Designing a nanobody against aspartate kinase

A proline set in a helix is the landmark of this site, its nonpolar ring lying among acidic and basic neighbours. It belongs to our target, an aspartate kinase from the Terrabacteria group, possibly just one domain of the enzyme.

The target sequence is: MRDERIWIHGGEFLRVRVPAYLERSLQLALAGVHAPFFEHRDAGALEVVLQGSEWERIAPRFAGSTVTAGFRLVSVHPGPDSAFPARLRRALNEDGVEAALLPSFHHDHVLVRDDQLPRCLEVVRQLLSDSTAR

The starting nanobody is: EVQLVESGGGLVQPGGSLRLSCAASGGTSSSSVFGWFRQAPGKEREFVAAILVSDNLTAYADSVKGRFTISADNSKNTAYLQMNSLKPEDTAVYYCAKSNRYSPYDWGQGTLVTVSS

Backbone model:
């Protein structure tokens, strides 16, 4: 197979907004959740992105959470290109692909609605090809 | 401009199989993404499967994973959807879509799949 610069994670991903008073319970539950998952705090709430199957296991303890479904996660290994995250964000924006970039140490992760997945993949593929073909 | 033609739809009993084809013409064949979507009567069009041909990477909606297989023949600029273990809820018009970076999807005309006893 080709080098694994692009990984399409199986299954549906959810964006879950958890009430702030449940934060400690969430941190405990996330210790048992399989990666990848992502946390983000904003005023008044904690947001987590995780696989639907993982959420199903912990959801009964988090009544009052708001779940947005229908996402897919694509992870990208850009190699030693430190500008790749910026180029990816710009290309997705220019092409009108609604997506959220979720950073991690070794990868750029793109959260995208499932109907946008083919468009997202084409953008990622082209950016990776342009980098190596130069 | 890319034109897409779907074929292979029809009437099949529950548990049966069909193979859909999507032939693309008028565009380049390399390093492209094909998608399959479907729309049941009265419902929104939904994602079914995608393939990134250059890397042979595939993705599936949870409702079809394990039953449907997307593939492509780059030499024929054609994508396929093998649908096994068909259920009545798979009844829909199936659309092929081809992505390019700078425009909305190019869509086919659709092919009807009916799963009924």
């Amino acid at each position: 197979m080709r080098d694994e610069r692009i990984w399409i994670h199986g299954g549906e991903f959810l964006r879950v907004r958890v009430p702030a008073y449940l934060e400690r319970s969430l941190q405990l539950a996330l210790a048992g959740v399989h990666a990848p998952f992502f946390e983000h705090r904003d005023a008044g709430a904690l947001e987590v992105v995780l696989q639907g199957s993982e959420w199903e296991r912990i959801a009964p303890r988090f009544a009052g959470s708001t779940v947005t479904a229908g996402f897919r996660l694509v992870s990208v290994h850009p190699g030693p290109d430190s500008a790749f995250p910026a180029r990816l964000r710009r290309a997705l924006n220019e092409d009108g692909v609604e997506a959220a970039l979720l950073p991690s140490f070794h990868h750029d992760h793109v959260l995208v609605r499932d109907d946008q997945l083919p468009r997202c993949l084409e953008v990622v593929r082209q950016l990776l090809s342009d980098s190596t073909a130069r | 401009e890319v034109q897409l033609v779907e074929s292979g739809g029809g009437l099949v009993q529950p548990g049966g199989s069909l193979r859909l084809s999507c032939a693309a013409s008028g565009g380049t064949s390399s390093s492209s993404v094909f998608g399959w979507f479907r729309q049941a009567p009265g419902k929104e069009r939904e994602f079914v499967a995608a393939i990134l041909v250059s890397d042979n990477l595939t993705a599936y909606a949870d409702s079809v994973k394990g039953r449907f297989t997307i593939s492509a023949d780059n030499s024929k600029n054609t994508a396929y959807l093998q649908m096994n273990s068909l259920k009545p809820e798979d009844t829909a018009v199936y659309y092929c879509a081809k992505s390019n970076r700078y425009s909305p999807y190019d869509w086919g005309q659709g092919t009807l799949v009916t799963v009924s006893s």

Residues are numbered sequentially along each chain, without an antibody numbering scheme. Every structure and outcome here comes from computation, and nothing is measured at the bench.

That proline is the target's Pro118, and the binder surrounds it with Val33 from CDR1, Phe37 and Phe47 from the framework, and Tyr105 from CDR3. To one side, the binder's Leu57 and Ala59 rest on the target's strand residues Ile6 and Ile8. Elsewhere, the binder's Arg101 pairs with the target's Asp95. Each variant changes the binder and is compared with the best design so far.

1. S32G in CDR1 and L57I in CDR2 give a large predicted loss. Ser32 only grazes the target's Glu122 and Arg125, while Leu57 packs against Ile6. The variant has no reliable placement on the target, so its contacts are unknown. Isoleucine branches closer to the backbone than leucine and may fit less well, though glycine could also loosen CDR1.

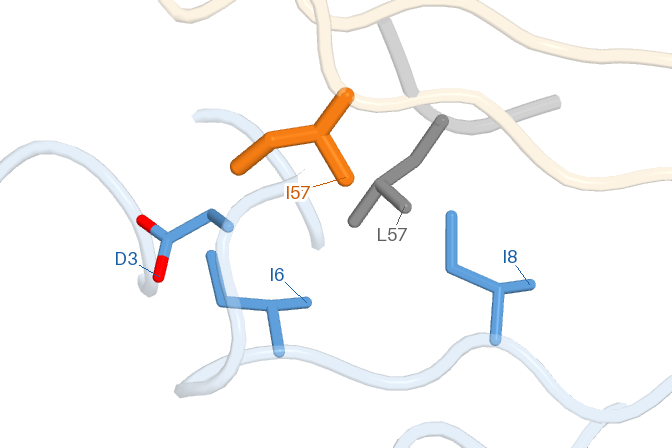
L57I near the target's Asp3, Ile6 and Ile8, with the old side chain gray, the new one orange and target residues blue. Here and below, any dashes link polar atoms that lie close in one sampled model; the text follows the consensus of the predictions, so the two can differ.

2. With S99W and R101V, both in CDR3, predicted binding is much weaker. Ser99 lies at the edge of contact with the target's Pro118, Arg119 and Glu122, and Arg101 forms the salt bridge to Asp95. No dependable complex emerges. Valine cannot supply that charge pair, and tryptophan may crowd the helix, so either could be responsible.

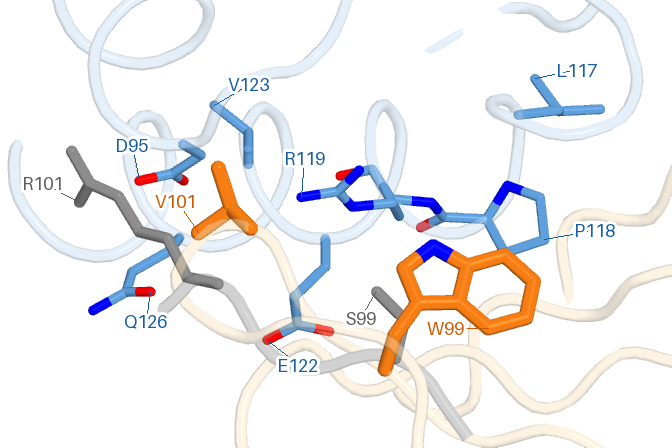
S99W and R101V laid onto the earlier design's pose, with target residues including Asp95, Pro118, Arg119 and Glu122.

3. D55L in CDR2 and P104G in CDR3 bring a large predicted gain. Asp55 only brushes the target's Arg2 and Ile6, whereas Leu55 packs on Ile6. Pro104 has no steady contact, but Gly104 makes a backbone hydrogen bond to the target's Arg119, perhaps because the loop is freed from proline's ring. The binder's Asp62 gives up its hydrogen bond to the backbone of the target's Glu12. We cannot divide the credit, and both changes carry forward.

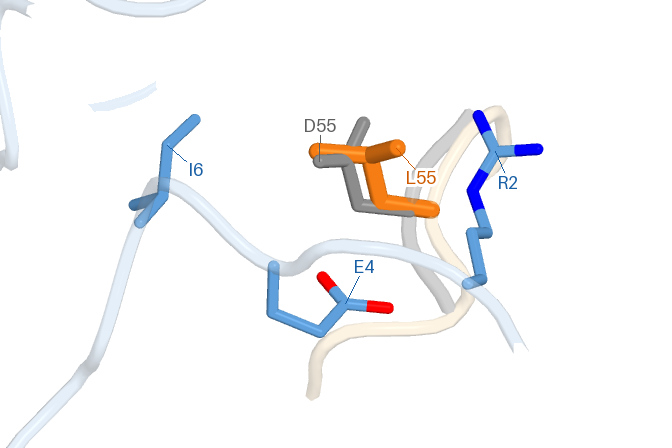
D55L beside the target's Arg2, Glu4 and Ile6.

4. T58I in CDR2 and G104N in CDR3 make the modelled interaction much weaker. Position 58 hardly reaches the target's Ile8 with either side chain. Asn104 merely skims Arg119, without glycine's backbone hydrogen bond, and the binder's Arg101 loses its salt bridge to Asp95. This suggests a shifted CDR3, although T58I may contribute.

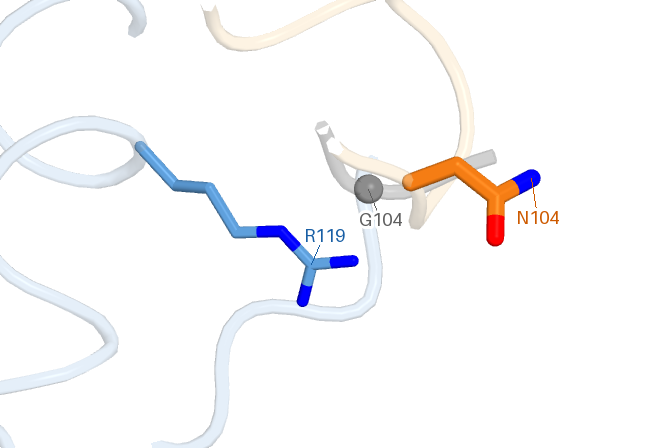
G104N next to the target's Arg119.

5. For V33H in CDR1 and A59W in CDR2, predicted affinity is far lower. Val33 nestles against the target's Pro118, Leu121 and Glu122, and Ala59 against Ile8. The variant's position on the target is too uncertain to read. Both changes put a ring where a small nonpolar side chain fits, so crowding is plausible.

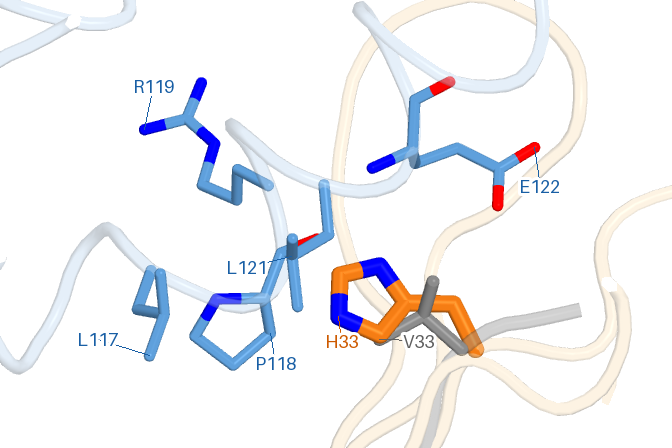
V33H overlaid on the earlier design's pose, among the target's Leu117, Pro118, Arg119, Leu121 and Glu122.

6. S99P and Y102R, both in CDR3, make the modelled interaction stronger. In the best design so far, Ser99 packs on the target's Arg119 and Glu122, and Pro99 extends that packing to Pro118. Neither tyrosine nor arginine at 102 holds a steady contact, and Gly104's hydrogen bond to Arg119 disappears. Proline may offer a compact surface and a steadier loop, but an indirect effect of Arg102 remains possible. Both changes join those from variant 3.

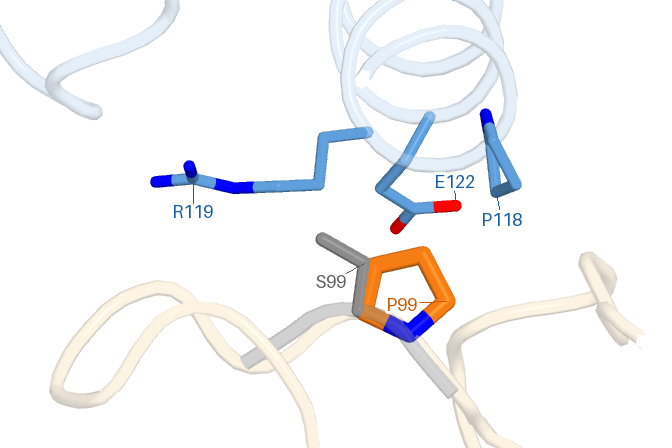
S99P facing the target's Pro118, Arg119 and Glu122.

7. V33Y in CDR1 with P99H in CDR3 produces a large predicted loss. Val33 and Pro99 both lie against the target's Pro118 and Glu122, and their replacements yield no trustworthy complex. There may be too little room on this face of the helix for the larger rings.

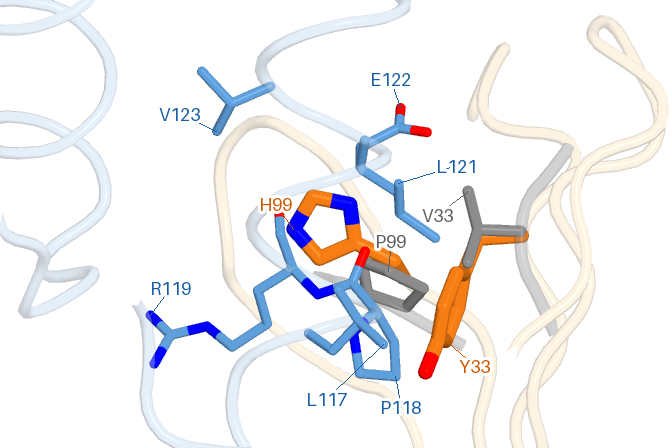
V33Y and P99H placed on the earlier design's pose, with target residues including Pro118, Arg119, Leu121 and Glu122.

8. After L52N in CDR2 and R101Q in CDR3, predicted binding is far weaker. Leu52 packs on the target's Arg125, and Arg101 pairs with Asp95. The variant finds no convincing placement. Asparagine offers less nonpolar surface, and glutamine, though polar, has no charge. As in variant 2, Arg101 goes together with another residue, so its own share is uncertain.

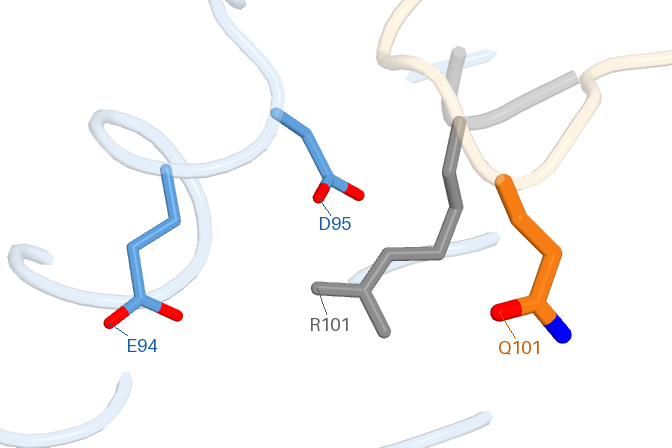
R101Q superimposed on the earlier design's pose, near the target's Glu94 and Asp95.

9. S32G in CDR1 and L55V in CDR2 leave predicted affinity about the same, so neither is kept. Gly32, like serine, only grazes the target's Glu122 and Arg125. Leu55, which now packs on Asp3, gives way to a valine that just reaches Glu4. The binder's Leu57 gains contact with Ile8, while its Ser31 loses a hydrogen bond to Glu122. Tolerance of S32G here casts suspicion on L57I in variant 1, although the backgrounds differ.

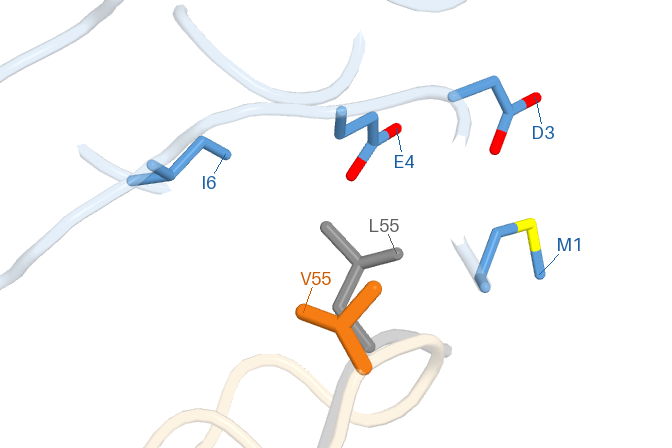
L55V with the target's Met1, Asp3, Glu4 and Ile6.

10. With S54T and A59W, both in CDR2, the modelled interaction gets much weaker. Position 54 stays on the fringe of the target's Arg125. Trp59 reaches beyond alanine's partner Ile8 to Leu117, Pro118 and Leu121, and the binder's Ser32 gains a hydrogen bond to Arg125. However, the binder's Val33 loses Leu121 and its Phe37 loses Pro118. The tryptophan seems to wedge in at the expense of the existing fit.

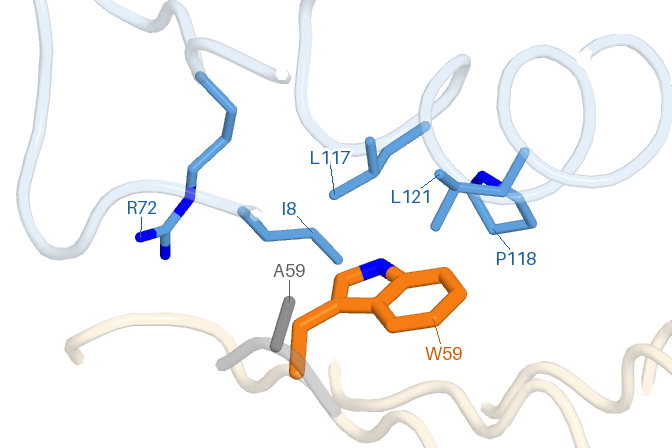
A59W among the target's Ile8, Arg72, Leu117, Pro118 and Leu121.

11. S54T and L55E, neighbours in CDR2, make no real difference to predicted binding and are set aside. Thr54 has the same faint contact with the target's Arg125 as serine. Glu55 trades leucine's packing on Asp3 for a light touch on Ile6. This points to A59W as the likely problem in variant 10. It also argues against explaining variant 3 simply by the removal of a negative charge.

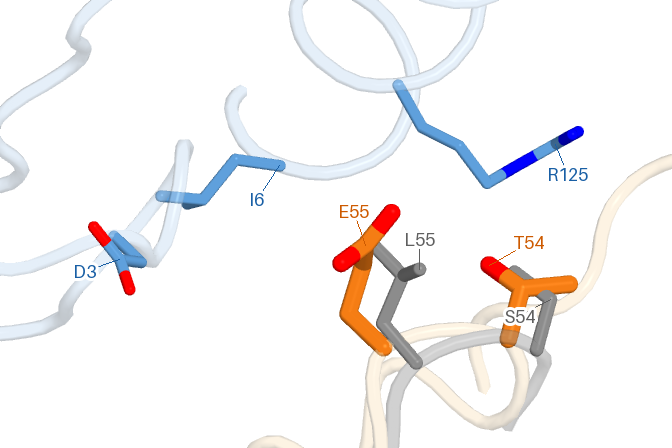
S54T and L55E near the target's Asp3, Ile6 and Arg125.

12. S30T in CDR1 and L55F in CDR2 leave the modelled interaction essentially unchanged, and the best design so far stands. Position 30 remains marginal to the target's Arg125. Phe55 exchanges Asp3 for Arg5, Ile6, Arg125 and Leu128, while the binder's Leu52 picks up Leu121 and its Leu57 picks up Ile8. The contacts do not explain why this wider packing earns nothing.

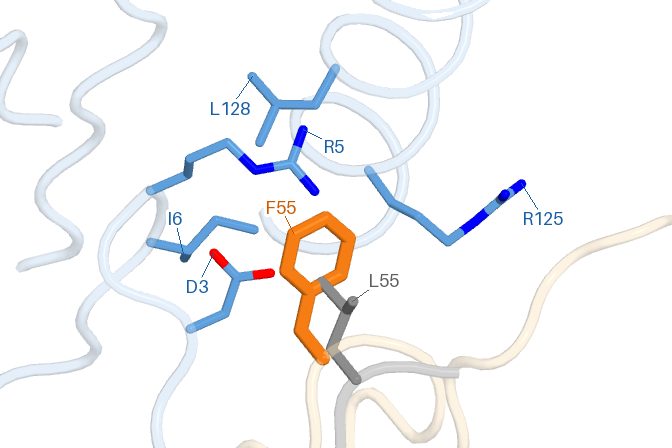
L55F with the target's Asp3, Arg5, Ile6, Arg125 and Leu128.

13. S54W in CDR2 and Y105Q in CDR3 lead to much lower predicted affinity. Trp54 packs on the target's Arg125, which serine scarcely reaches, and the binder's Leu55 gains Ile6. Tyr105 hydrogen-bonds to the backbone of Asp115 and covers Pro118 and Arg119, but Gln105 keeps only Arg119. The binder's Phe47 also loses Pro118. Aromatic rings pack well against proline, so uncovering it is the likelier cause, though Trp54 is not cleared.

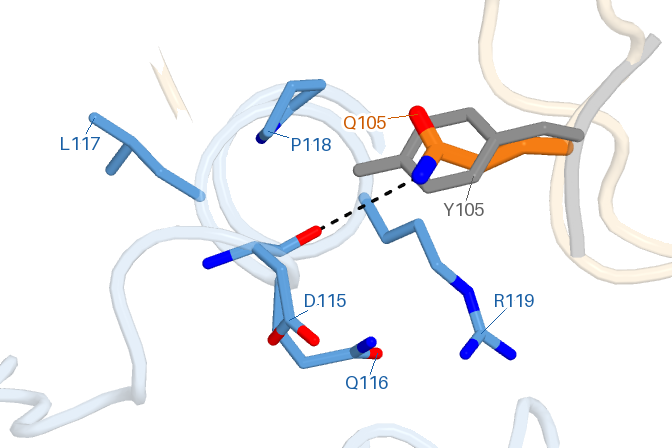
Y105Q beside the target's Asp115, Gln116, Leu117, Pro118 and Arg119.

14. L52P and L57Y, both in CDR2, give a predicted loss. Position 52 switches from the target's Arg125 to Leu121. Tyr57 gives up leucine's contact with Arg2, packs along Ile6, Trp7 and Ile8, and hydrogen-bonds to the backbone of Ile6. The binder's Leu55 adds Ile6 and Arg125. These contacts do not account for the loss, though proline may strain the backbone.

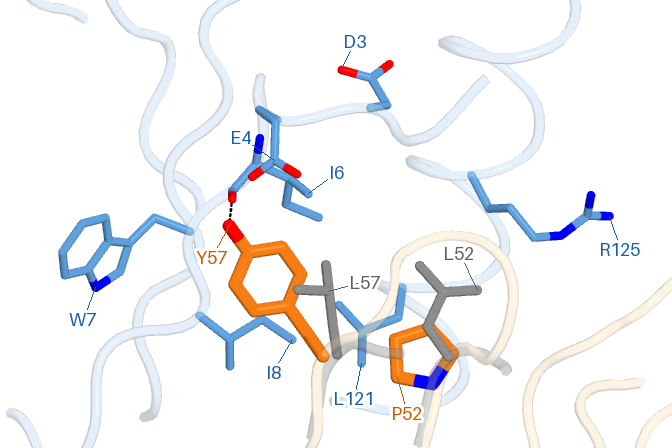
L52P and L57Y with target residues including Ile6, Trp7, Ile8, Leu121 and Arg125.

15. With S31Y in CDR1 and S54N in CDR2, predicted binding holds about level, and neither change is adopted. Ser31's hydrogen bond to the target's Glu122 goes, as does Ser54's slight contact with Arg125. Neither new residue has a steady partner, which suggests that these peripheral contacts contribute little.

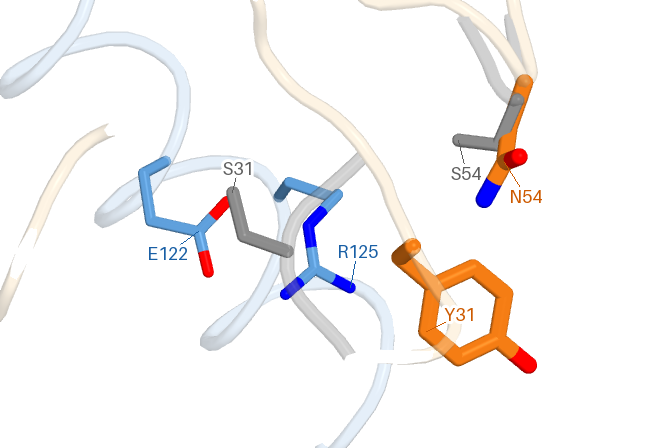
S31Y and S54N near the target's Glu122 and Arg125.

16. S31Y in CDR1 and L55Q in CDR2 bring neither a predicted gain nor a loss, so the best design so far stays. Tyr31 again forfeits the hydrogen bond to the target's Glu122. Gln55 packs on Ile6 in place of Asp3, and the binder's Leu57 adds Ile8. Position 55 appears to accept polar and nonpolar side chains alike.

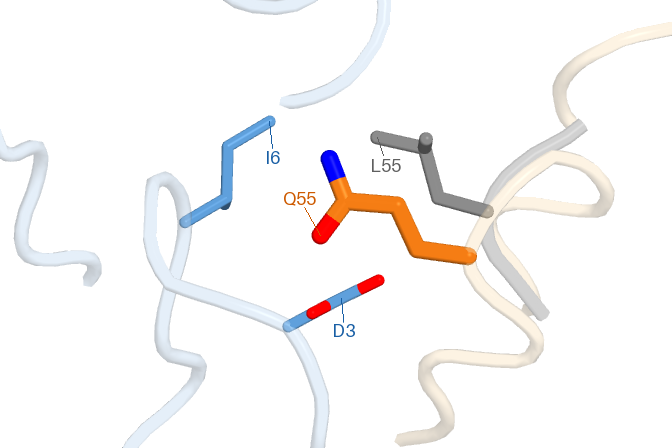
L55Q beside the target's Asp3 and Ile6.

17. S31R in CDR1 and P99N in CDR3 leave predicted binding much weaker. Ser31 hydrogen-bonds to the target's Glu122, and Pro99 packs on Pro118, Arg119 and Glu122. The variant cannot be placed with confidence. Since Ser31 proves replaceable by tyrosine, asparagine at 99 is the stronger suspect, but arginine at 31 is never tested alone.

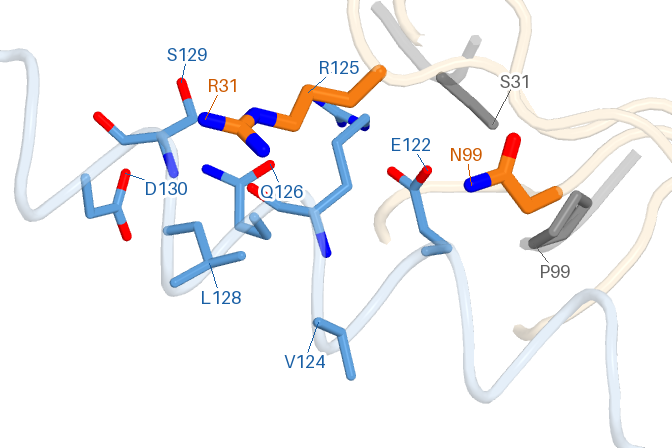
S31R and P99N laid onto the earlier design's pose, with target residues including Glu122, Arg125, Gln126 and Leu128.

The best design overall is variant 6, carrying D55L, S99P, Y102R and P104G. Its predicted binding is much stronger than that of the starting nanobody, and its interface is modelled with confidence.

Its sequence is: EVQLVESGGGLVQPGGSLRLSCAASGGTSSSSVFGWFRQAPGKEREFVAAILVSLNLTAYADSVKGRFTISADNSKNTAYLQMNSLKPEDTAVYYCAKPNRRSGYDWGQGTLVTVSS

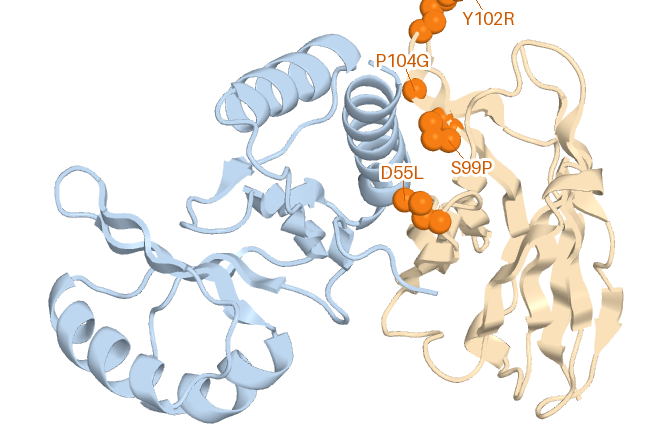
The whole final complex, with the target pale blue, the binder pale orange and side chains that differ from the start as orange spheres.

So what does this target want? Because the changes come in pairs, single-position preferences remain inferences. Above all, the predictions favor a close fit around the target's Pro118. On the binder, that means a small nonpolar Val33, a compact Pro99, and aromatic rings at Phe37, Phe47 and Tyr105, with the tyrosine also bonding to the backbone of the target's Asp115. The two phenylalanines are never varied, so their case rests on contacts alone.

Around that core, the predictions favor a positive Arg101 opposite the target's Asp95, a flexible Gly104, leucines at 52 and 57 against the target's Arg125 and Ile6, and a small Ala59 against its Ile8. Binder positions 30, 31, 32 and 55 tolerate some variety, as does 54 with modest side chains, but those substitutions bring no further predicted gain.

The changes to avoid, on these predictions, are bulky rings at binder positions 33, 59 and 99, asparagine at 99 or 104, and removal of Arg101's charge or Tyr105's ring. Added contact at the rim is not enough to raise predicted affinity, and the models favor keeping the fit around the target's proline intact.